Mutational analysis of a nanobody designed against a DUF7344 protein

The target is a DUF7344 domain-containing protein from Halobacteria.

Target sequence: MQDADIWQSVSKALGDKTRRRVLVALLELPNPDDTLSVPEDVDAGDRDETALETALYHNHLPLLEQAGYIRWDRDAGRVGVGDAFEEIRPVLRLLHDNRADLPDDWV

Starting nanobody (VHH) sequence, numbered sequentially: EVQLVESGGGLVQPGRSLTLSCAASGFNFDIDQMGWYRQAPGKQRELVAAIGEYMRIHADSVKGRFTISRDNAKNSIYLQMNSLRPEDTALYYCAARNLSEPYYYWGQGTQVTVSS

In silico complex, binder last:
């Protein structure tokens, strides 16, 4: 059985700036059991926080959860690393370590 | 030589405010994450707040009262501590790391004592 779907899943997760910000924030957490409070702990940039919260809950967090990259406690509003996060971590690390070579808006 | 230097601790009355500062020097590489930890007498060291490029978290016990911030130009972080309580009394440590390394760099700590 081929593992080709891992690259498709990783590519899809990385296809959106908001999802990239969530994933890098998770990479930066001090301990693996720490969690982000959403939307508060996700950098909104110039966006309205209400608009960010809607996009996270409706679109981005469900996508990342389905791929297994996050664990999402919807009632508590908390997001942590998921069981499959180790599949995307090496790619995130590579991008982060080389971010000077990436487009300015990669996150 | 890598150094983290904390300042701003002291003795204050409950309800008052303090600002802690931590300046990092001697690093040849980007500091990916910095944070404030504290250790009260007889207790384990615990995370107070951490900040990265796209991450900022606070321990539940200090949310709404303490705010971590960073000045990238100075390689410094700050902890604004409002509404201080006696249970915030502790030695406060600055910590820093690069995500590619398994260990943290630690400062010497600055004492915060909240007493009437």
């Amino acid at each position: 059985m081929q593992d080709a779907d891992i690259w498709q899943s990783v590519s899809k997760a990385l296809g959106d700036k908001t999802r990239r910000r969530v994933l890098v924030a998770l990479l930066e957490l001090p301990n693996p059991d720490d969690t982000l409070s959403v939307p508060e702990d996700v950098d909104a940039g110039d966006r309205d926080e209400t608009a960010l919260e809607t996009a996270l809950y409706h679109n981005h967090l469900p996508l990342l959860e389905q791929a297994g990259y996050i664990r999402w406690d919807r009632d508590a509003g908390r997001v942590g690393v998921g069981d499959a996060f180790e599949e995307i971590r090496p790619v995130l690390r590579l991008l982060h370590d080389n971010r000077a070579d990436l487009p300015d808006d990669w996150v | 030589e890598v150094q983290l230097v904390e300042s701003g601790g002291g003795l204050v009355q409950p309800g008052r405010s303090l600002t802690l500062s931590c300046a990092a020097s001697g690093f040849n590489f980007d500091i990916d994450q910095m944070g404030w930890y504290r250790q009260a007498p007889g207790k384990q060291r615990e995370l107070v707040a951490a900040i990265g490029e796209y991450m900022r978290i606070h321990a539940d016990s200090v949310k709404g009262r303490f705010t971590i911030s960073r000045d990238n130009a100075k390689n410094s972080i700050y902890l604004q501590m409002n509404s201080l309580r006696p249970e915030d009394t502790a030695l406060y440590y600055c910590a820093a790391r690069n995500l590619s390394e398994p260990y943290y760099y630690w400062g010497q700590g600055t004492q915060v004592t909240v007493s009437s």

All structures, and all judgments of whether a change strengthens, weakens or preserves binding, are computed rather than measured.

In trial 1, G52L+M55W is applied to the starting design, which serves as the current lead, and is predicted to strongly disfavor binding. Both positions lie in the binder's CDR2. In the lead, Gly52 only grazes target Glu28, while Met55 rests against target Ala25, Glu28, Leu29 and Leu36 and hydrogen-bonds to Glu28 through its backbone. The variant cannot be placed reliably on the target, possibly because the larger side chains crowd this region.

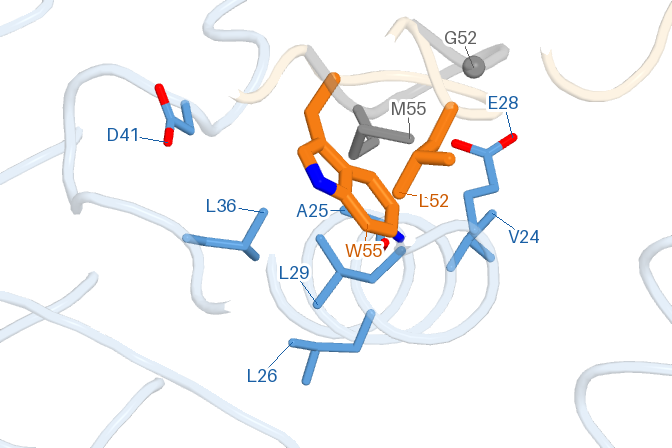
G52L+M55W with the variant laid onto the earlier design's pose, showing old side chains in gray, new ones in orange and target residues, including Ala25, Glu28 and Leu29, in blue. Dashes in these pictures mark polar contacts in a single prediction; the discussion ignores those that don't recur across predictions.

In trial 2, predicted binding strength for the D30E+Q33Y variant is about level with the current lead, which is kept. In CDR1, Glu30 preserves the salt bridge that aspartate makes with target Arg99. Binder Tyr33 gives up glutamine's hydrogen bond to the backbone of target Glu28 and lies against target Pro30, an exchange that may roughly balance.

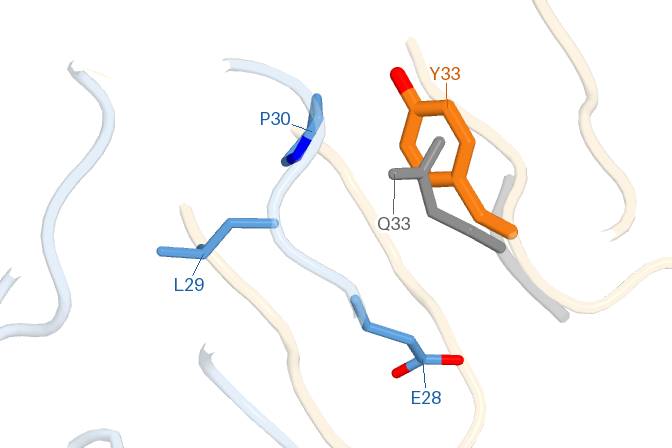
Q33Y with target Glu28, Leu29 and Pro30.

With M55F+Y104F in trial 3, modelled binding gets much worse. A rigid ring replaces the binder's flexible Met55, and CDR3 loses the hydroxyl of Tyr104, a residue that hydrogen-bonds to the backbone of target Pro30. No dependable complex emerges, so there are no new contacts to show which change is responsible.

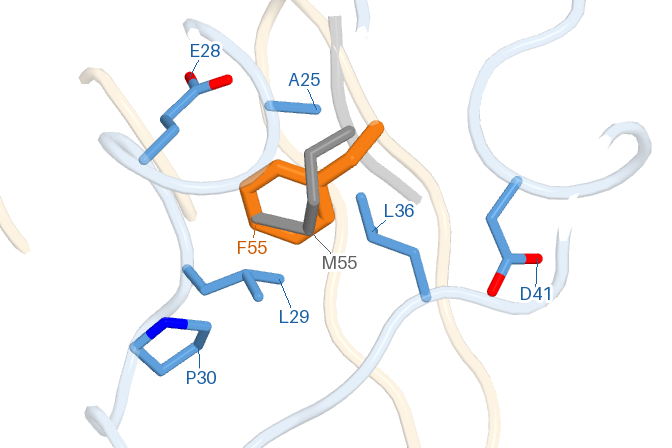
M55F with target Ala25, Glu28, Leu29 and Leu36.

The binder with R97Y+Y104V, in trial 4, is expected to roughly match the current lead and is not adopted. In CDR3, Arg97 only skims target Leu29 and Pro30, whereas Tyr97 packs against Pro30. Binder Val104 loses the tyrosine's hydrogen bond and has no stable partner, and binder Asp30 and Asp32 release target Arg99 and His96. The new packing may offset these losses, or the lost contacts may contribute little.

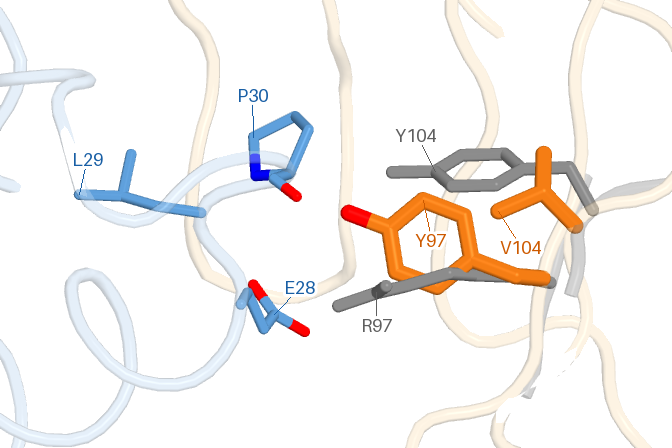
R97Y+Y104V with target Glu28, Leu29 and Pro30.

Applied to the current lead in trial 5, G52H+E53V+Y54M is predicted to disfavor binding heavily. In the lead's CDR2, Glu53 forms a salt bridge with target Arg99, Tyr54 covers target Val24 and Val107, and both hydrogen-bond through their backbones to target Glu28. The variant has no well-defined position on the target. Replacing three consecutive residues may disturb the loop shape that supports those bonds.

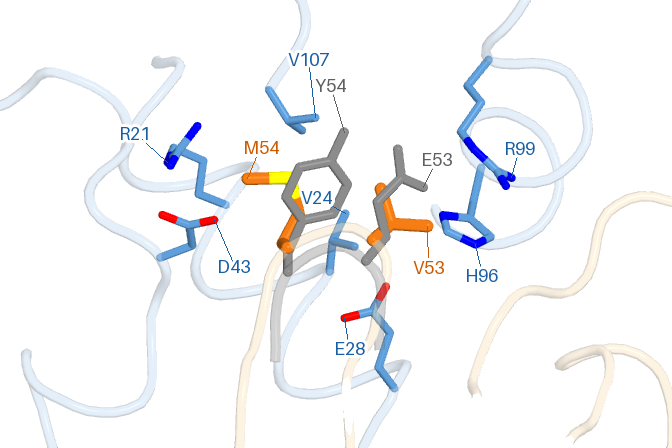
E53V+Y54M with target Val24, Glu28, Arg99 and Val107.

In trial 6, computed binding strength for the Q33N+G52H+R97E variant is lower than for the current lead. The binder shifts, and its His52 hydrogen-bonds to target Glu28 while the shorter Asn33 hardly reaches that residue. Binder Glu97 gains a salt bridge to target Arg99 but brings negative charge near Glu28. This repulsion, with the loss of binder Asp30, Asp32 and Ala50 contacts, may outweigh the gains, which include a salt bridge from binder Arg56 to target Asp41.

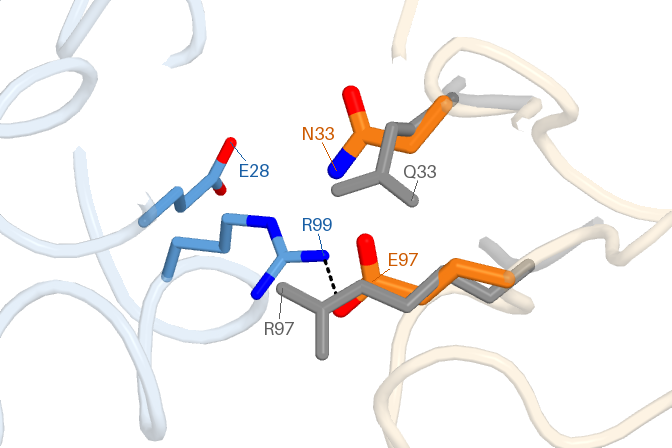
Q33N+R97E with target Glu28 and Arg99, the old binder laid onto the new pose.

With G52I+Y54F+M55L in trial 7, predicted binding gets worse. The binder sits differently, with Ile52 against target Glu28, Phe54 on target Ala44, and Leu55 on target Arg21 and Val42. The backbone hydrogen bonds from binder positions 54 and 55 to target Glu28 disappear, suggesting that hydrophobic contact elsewhere is a poor substitute for the original arrangement.

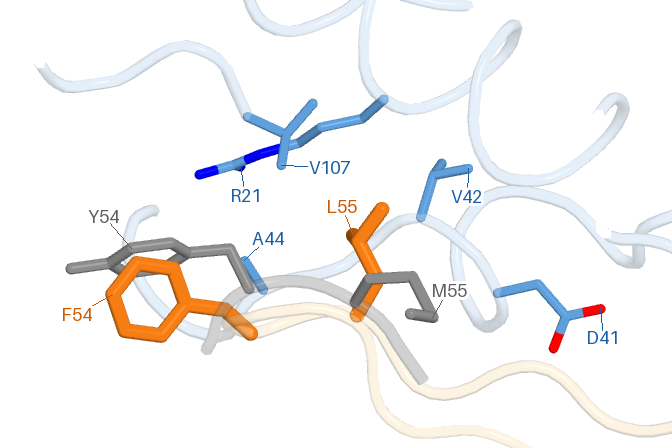
Y54F+M55L with target Arg21, Val42 and Ala44, the old binder laid onto the new pose.

In trial 8, the binder with Y54V+L99V+Y104Q is predicted to outbind the current lead, and it takes over that role. Binder Val54 keeps the tyrosine's contacts and adds target Arg21 and Ala25, so a compact branched side chain may fit this helix better. In CDR3, Val99 touches target Leu27, Glu28 and His96 just as leucine does, while Gln104 makes no lasting contact. Position 54 offers the likeliest explanation, although its effect is not isolated.

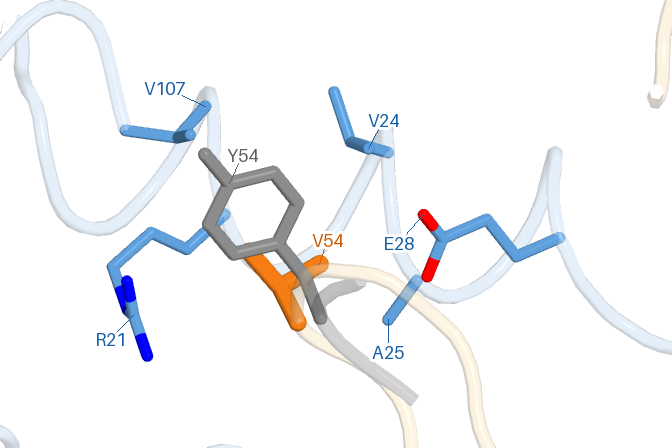
Y54V with target Arg21, Val24, Ala25 and Val107.

Applied to the new lead in trial 9, Q33H+G52H is computed to disfavor binding sharply. Imidazole rings replace binder Gln33, which hydrogen-bonds to the backbone of target Glu28, and binder Gly52, which lies just beside that residue. The variant yields no trustworthy binding geometry, perhaps because there is too little room there for both rings.

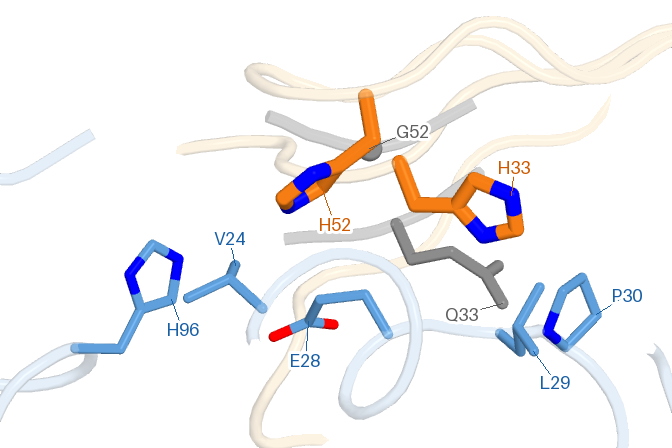
Q33H+G52H with target Glu28, Pro30 and His96.

In trial 10, expected binding strength for the M55H+I57N+R97Y variant is lower than for the current lead. Binder His55 hydrogen-bonds to target Glu28 but lacks methionine's backbone bond and its contact with target Ala25. In CDR2, Ile57 spans target Leu29, Pro30 and Asp41, whereas Asn57 retains only Asp41. Although binder Tyr97 adds packing across target Glu28 to Pro30, the polar CDR2 replacements probably suit this largely nonpolar patch less well.

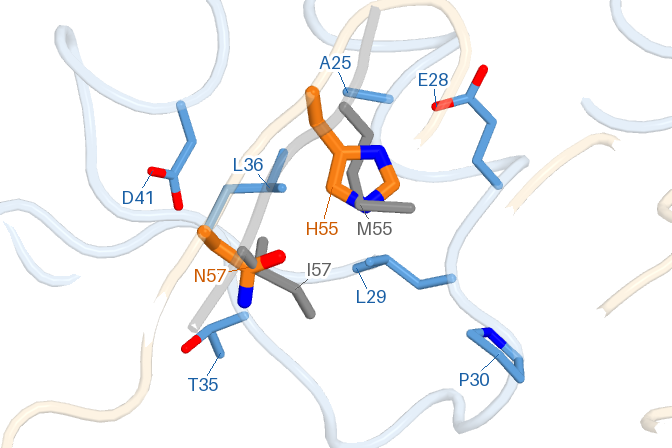
M55H+I57N with target Ala25, Glu28, Leu29, Pro30 and Asp41.

With E53H+M55N in trial 11, modelled binding gets much worse. Binder His53 trades the salt bridge with target Arg99 for a hydrogen bond and lies against target His96 and Arg99. Binder Asn55 bonds to the backbone of target Ala25 but no longer covers target Glu28 and Leu29, and binder Ala50 and Ile57 come away from target Pro30. Lost nonpolar contact is a plausible cause of the decline.

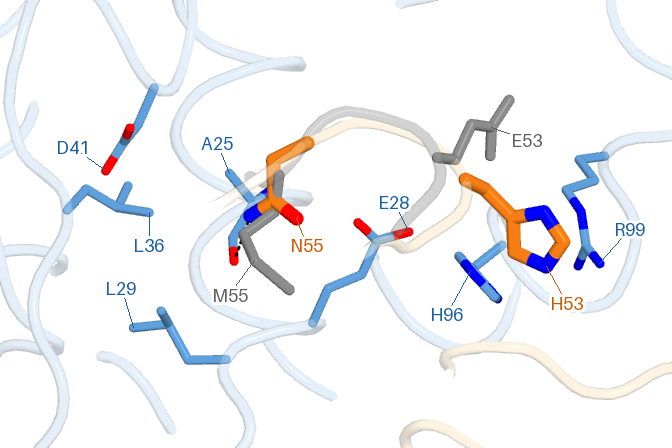
E53H+M55N with target Ala25, Glu28, His96 and Arg99.

The binder with D32N+M55W, in trial 12, is predicted to underperform the current lead. Binder Asn32 loses aspartate's contact with target His96 and its salt bridge to target Arg99. Binder Trp55 keeps methionine's packing partners and reaches target Pro30, yet binder positions 53 and 55 lose their backbone hydrogen bonds to target Glu28. The bulky indole may gain surface at the cost of displacing the loop.

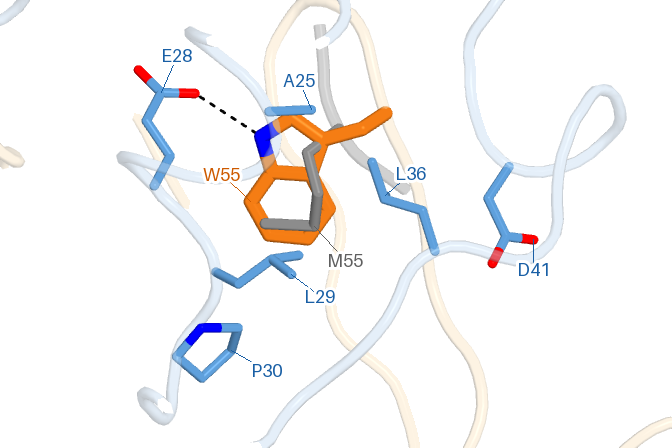
M55W with target Ala25, Glu28, Leu29 and Pro30.

Applied to the current lead in trial 13, Q33K+V54A+R56I is expected to strongly disfavor binding. Binder Lys33 keeps the bond to the backbone of target Glu28, and Ile56 in CDR2 gains a main-chain hydrogen bond with target Asp41. The smaller Ala54 no longer reaches target Val107, and binder Asp32 loses its salt bridge to target Arg99. These modest contact changes do not readily explain so large a drop.

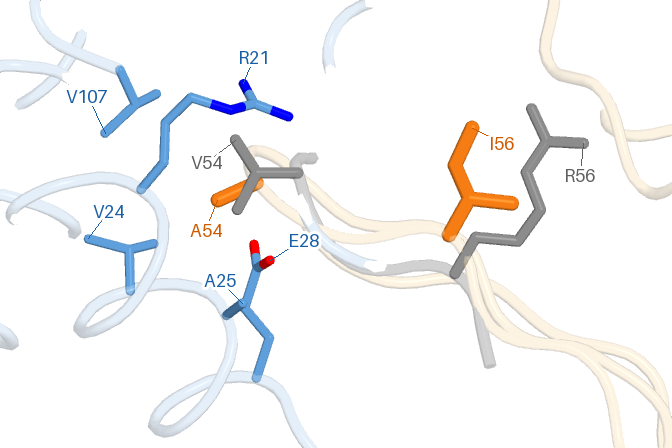
V54A+R56I with target Arg21, Val24, Ala25 and Val107.

In trial 14, predicted binding strength for the D30Y+M55R variant is far lower than for the current lead, and the binder's placement is uncertain. Binder Asp30 has only marginal contact with target Arg99 in this lead, whereas Met55 lies against target Ala25, Glu28 and Leu29. Introducing a charge into that partly hydrophobic site is the more probable cause.

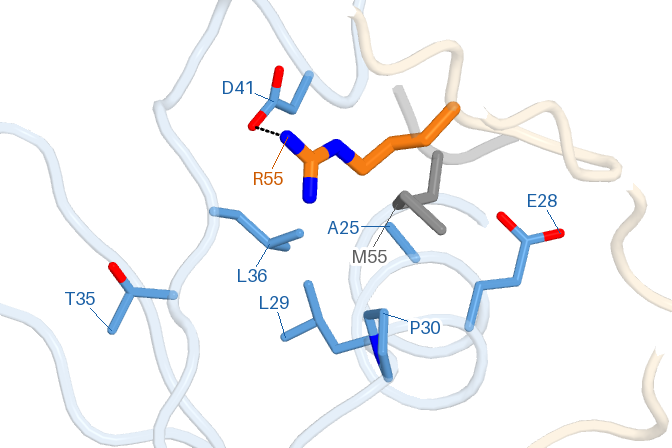
M55R with target Ala25, Glu28, Leu29 and Leu36.

With E53I+V54L in trial 15, computed binding gets better, and the variant becomes the current lead. Binder Ile53 keeps the backbone bond to target Glu28, removes the negative charge beside it, and exchanges the salt bridge with target Arg99 for packing against His96 and Arg99. Binder Leu54 retains valine's contacts except target Ala25. Reduced repulsion and added packing may explain the gain, although removing this charge does not rescue the earlier Val53 and His53 combinations.

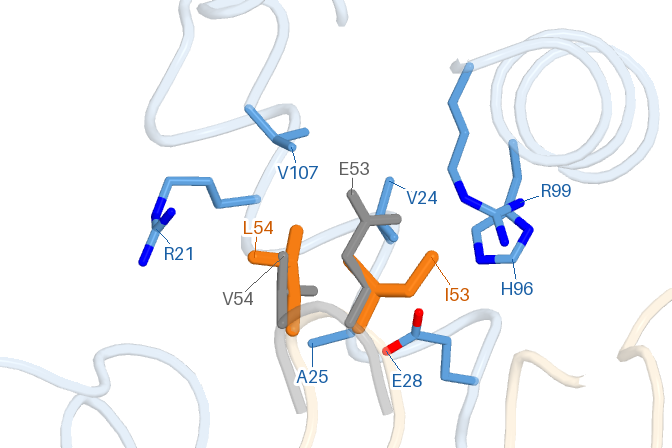
E53I+V54L with target Val24, Glu28, His96 and Arg99.

In trial 16, the binder with R56P+S100K is predicted to fall far short of the current lead. In the lead, binder Arg56 shares a main-chain hydrogen bond with target Asp41, and Ser100 in CDR3 hydrogen-bonds to target Asp97. No reliable complex is obtained for the variant. Proline restricts the backbone and lacks an amide hydrogen, while lysine is much longer than serine, so either could be disruptive.

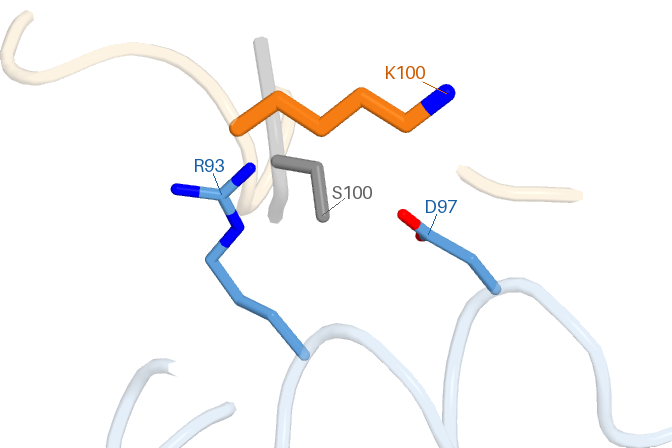
S100K with target Arg93 and Asp97.

Applied to the current lead in trial 17, D32N+R56K is modelled as roughly binding-neutral and is not carried forward. Binder Asn32 stays against target His96, losing the hydrogen bond to it but also removing a like charge near target Asp97, and these effects may cancel. Binder Lys56 preserves both arginine's charge and the main-chain bond with target Asp41.

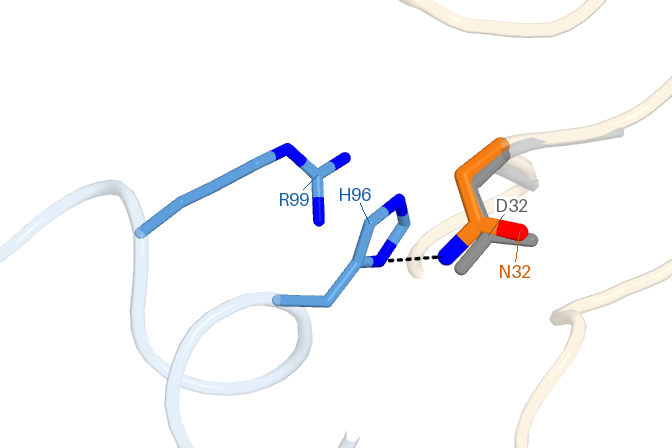
D32N with target His96 and Arg99.

In trial 18, predicted binding strength for the G52A+L54V variant is higher than for the current lead, which it replaces. Binder Ala52 rests on target Glu28, which glycine scarcely reaches, and Val54 recovers target Ala25. The gain comes despite lost hydrogen bonds from binder Asp32 to target His96 and from binder Arg56 to target Asp41. A methyl group may fill a space too small for the larger residues tried at position 52, though valine could share the credit.

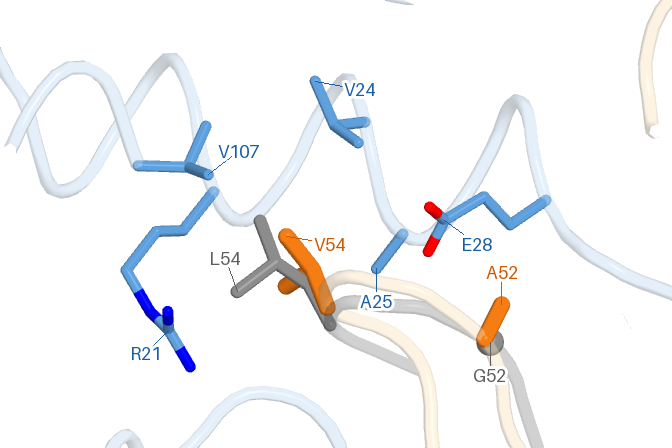
G52A+L54V with target Val24, Ala25, Glu28 and Val107.

With D32T+V54M in trial 19, expected binding gets worse, and the current lead is retained. Binder Met54 keeps all of valine's contacts and adds packing and a main-chain hydrogen bond with target Asp43. Binder Thr32, however, loses aspartate's contact with target His96 and its salt bridge to target Arg99. Either that loss or the cost of ordering a flexible methionine may outweigh the additions.

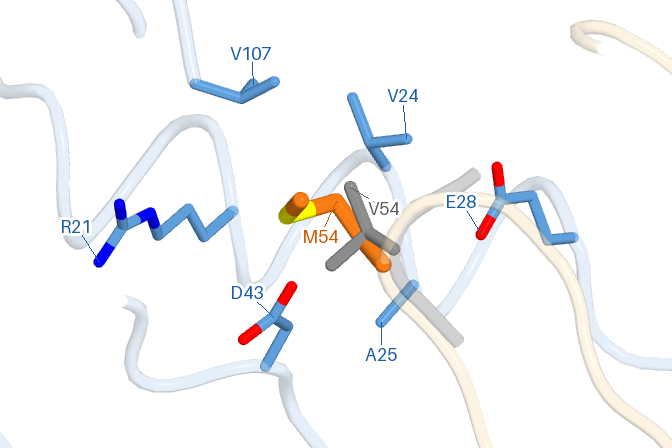
V54M with target Arg21, Val24, Asp43 and Val107.

The best design overall comes from trial 18. It carries G52A+E53I+Y54V+L99V+Y104Q relative to the start, has a confidently modelled interface, and is predicted to bind far better than the starting nanobody.

Final sequence: EVQLVESGGGLVQPGRSLTLSCAASGFNFDIDQMGWYRQAPGKQRELVAAIAIVMRIHADSVKGRFTISRDNAKNSIYLQMNSLRPEDTALYYCAARNVSEPYQYWGQGTQVTVSS

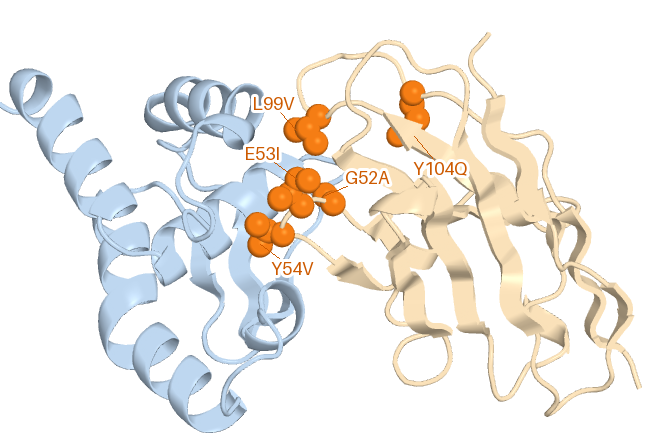
The whole final complex, with the target in pale blue, the binder in pale orange and side chains that differ from the start as orange spheres.

Because every trial combines mutations, the preferences at individual positions are inferences. The predictions favor a binder whose CDR2 backbone, at positions 53 to 55, hydrogen-bonds to target Glu28, with nonpolar side chains of modest size around it. Alanine is favored at binder position 52, isoleucine at 53 against target Arg99, and valine at 54 against target Arg21, Val24, Ala25 and Val107. Binder Met55, together with Ala50 and Ile57, covers the patch formed by target Ala25, Leu29 and Pro30.

Around this core, the favored binder keeps acidic Asp30 and Asp32 near target Arg99, Gln33 bonded to the backbone of target Glu28, a hydrophobic Val99 against target Leu27 and His96, and a small polar Ser100 bonded to target Asp97. This periphery appears more tolerant, since binder Glu30, Asn32, Tyr33 and Lys56 each occur in a neutral variant and position 104 needs no target contact.

The predictions argue against bulky residues at binder position 52 and against replacing Met55, as every variant with either change fares worse. More tentatively, they discourage alanine or methionine at 54, proline at 56 and a polar residue at 57. They favor a close fit that preserves the CDR2 backbone's hold on target Glu28 over extra contacts that displace it.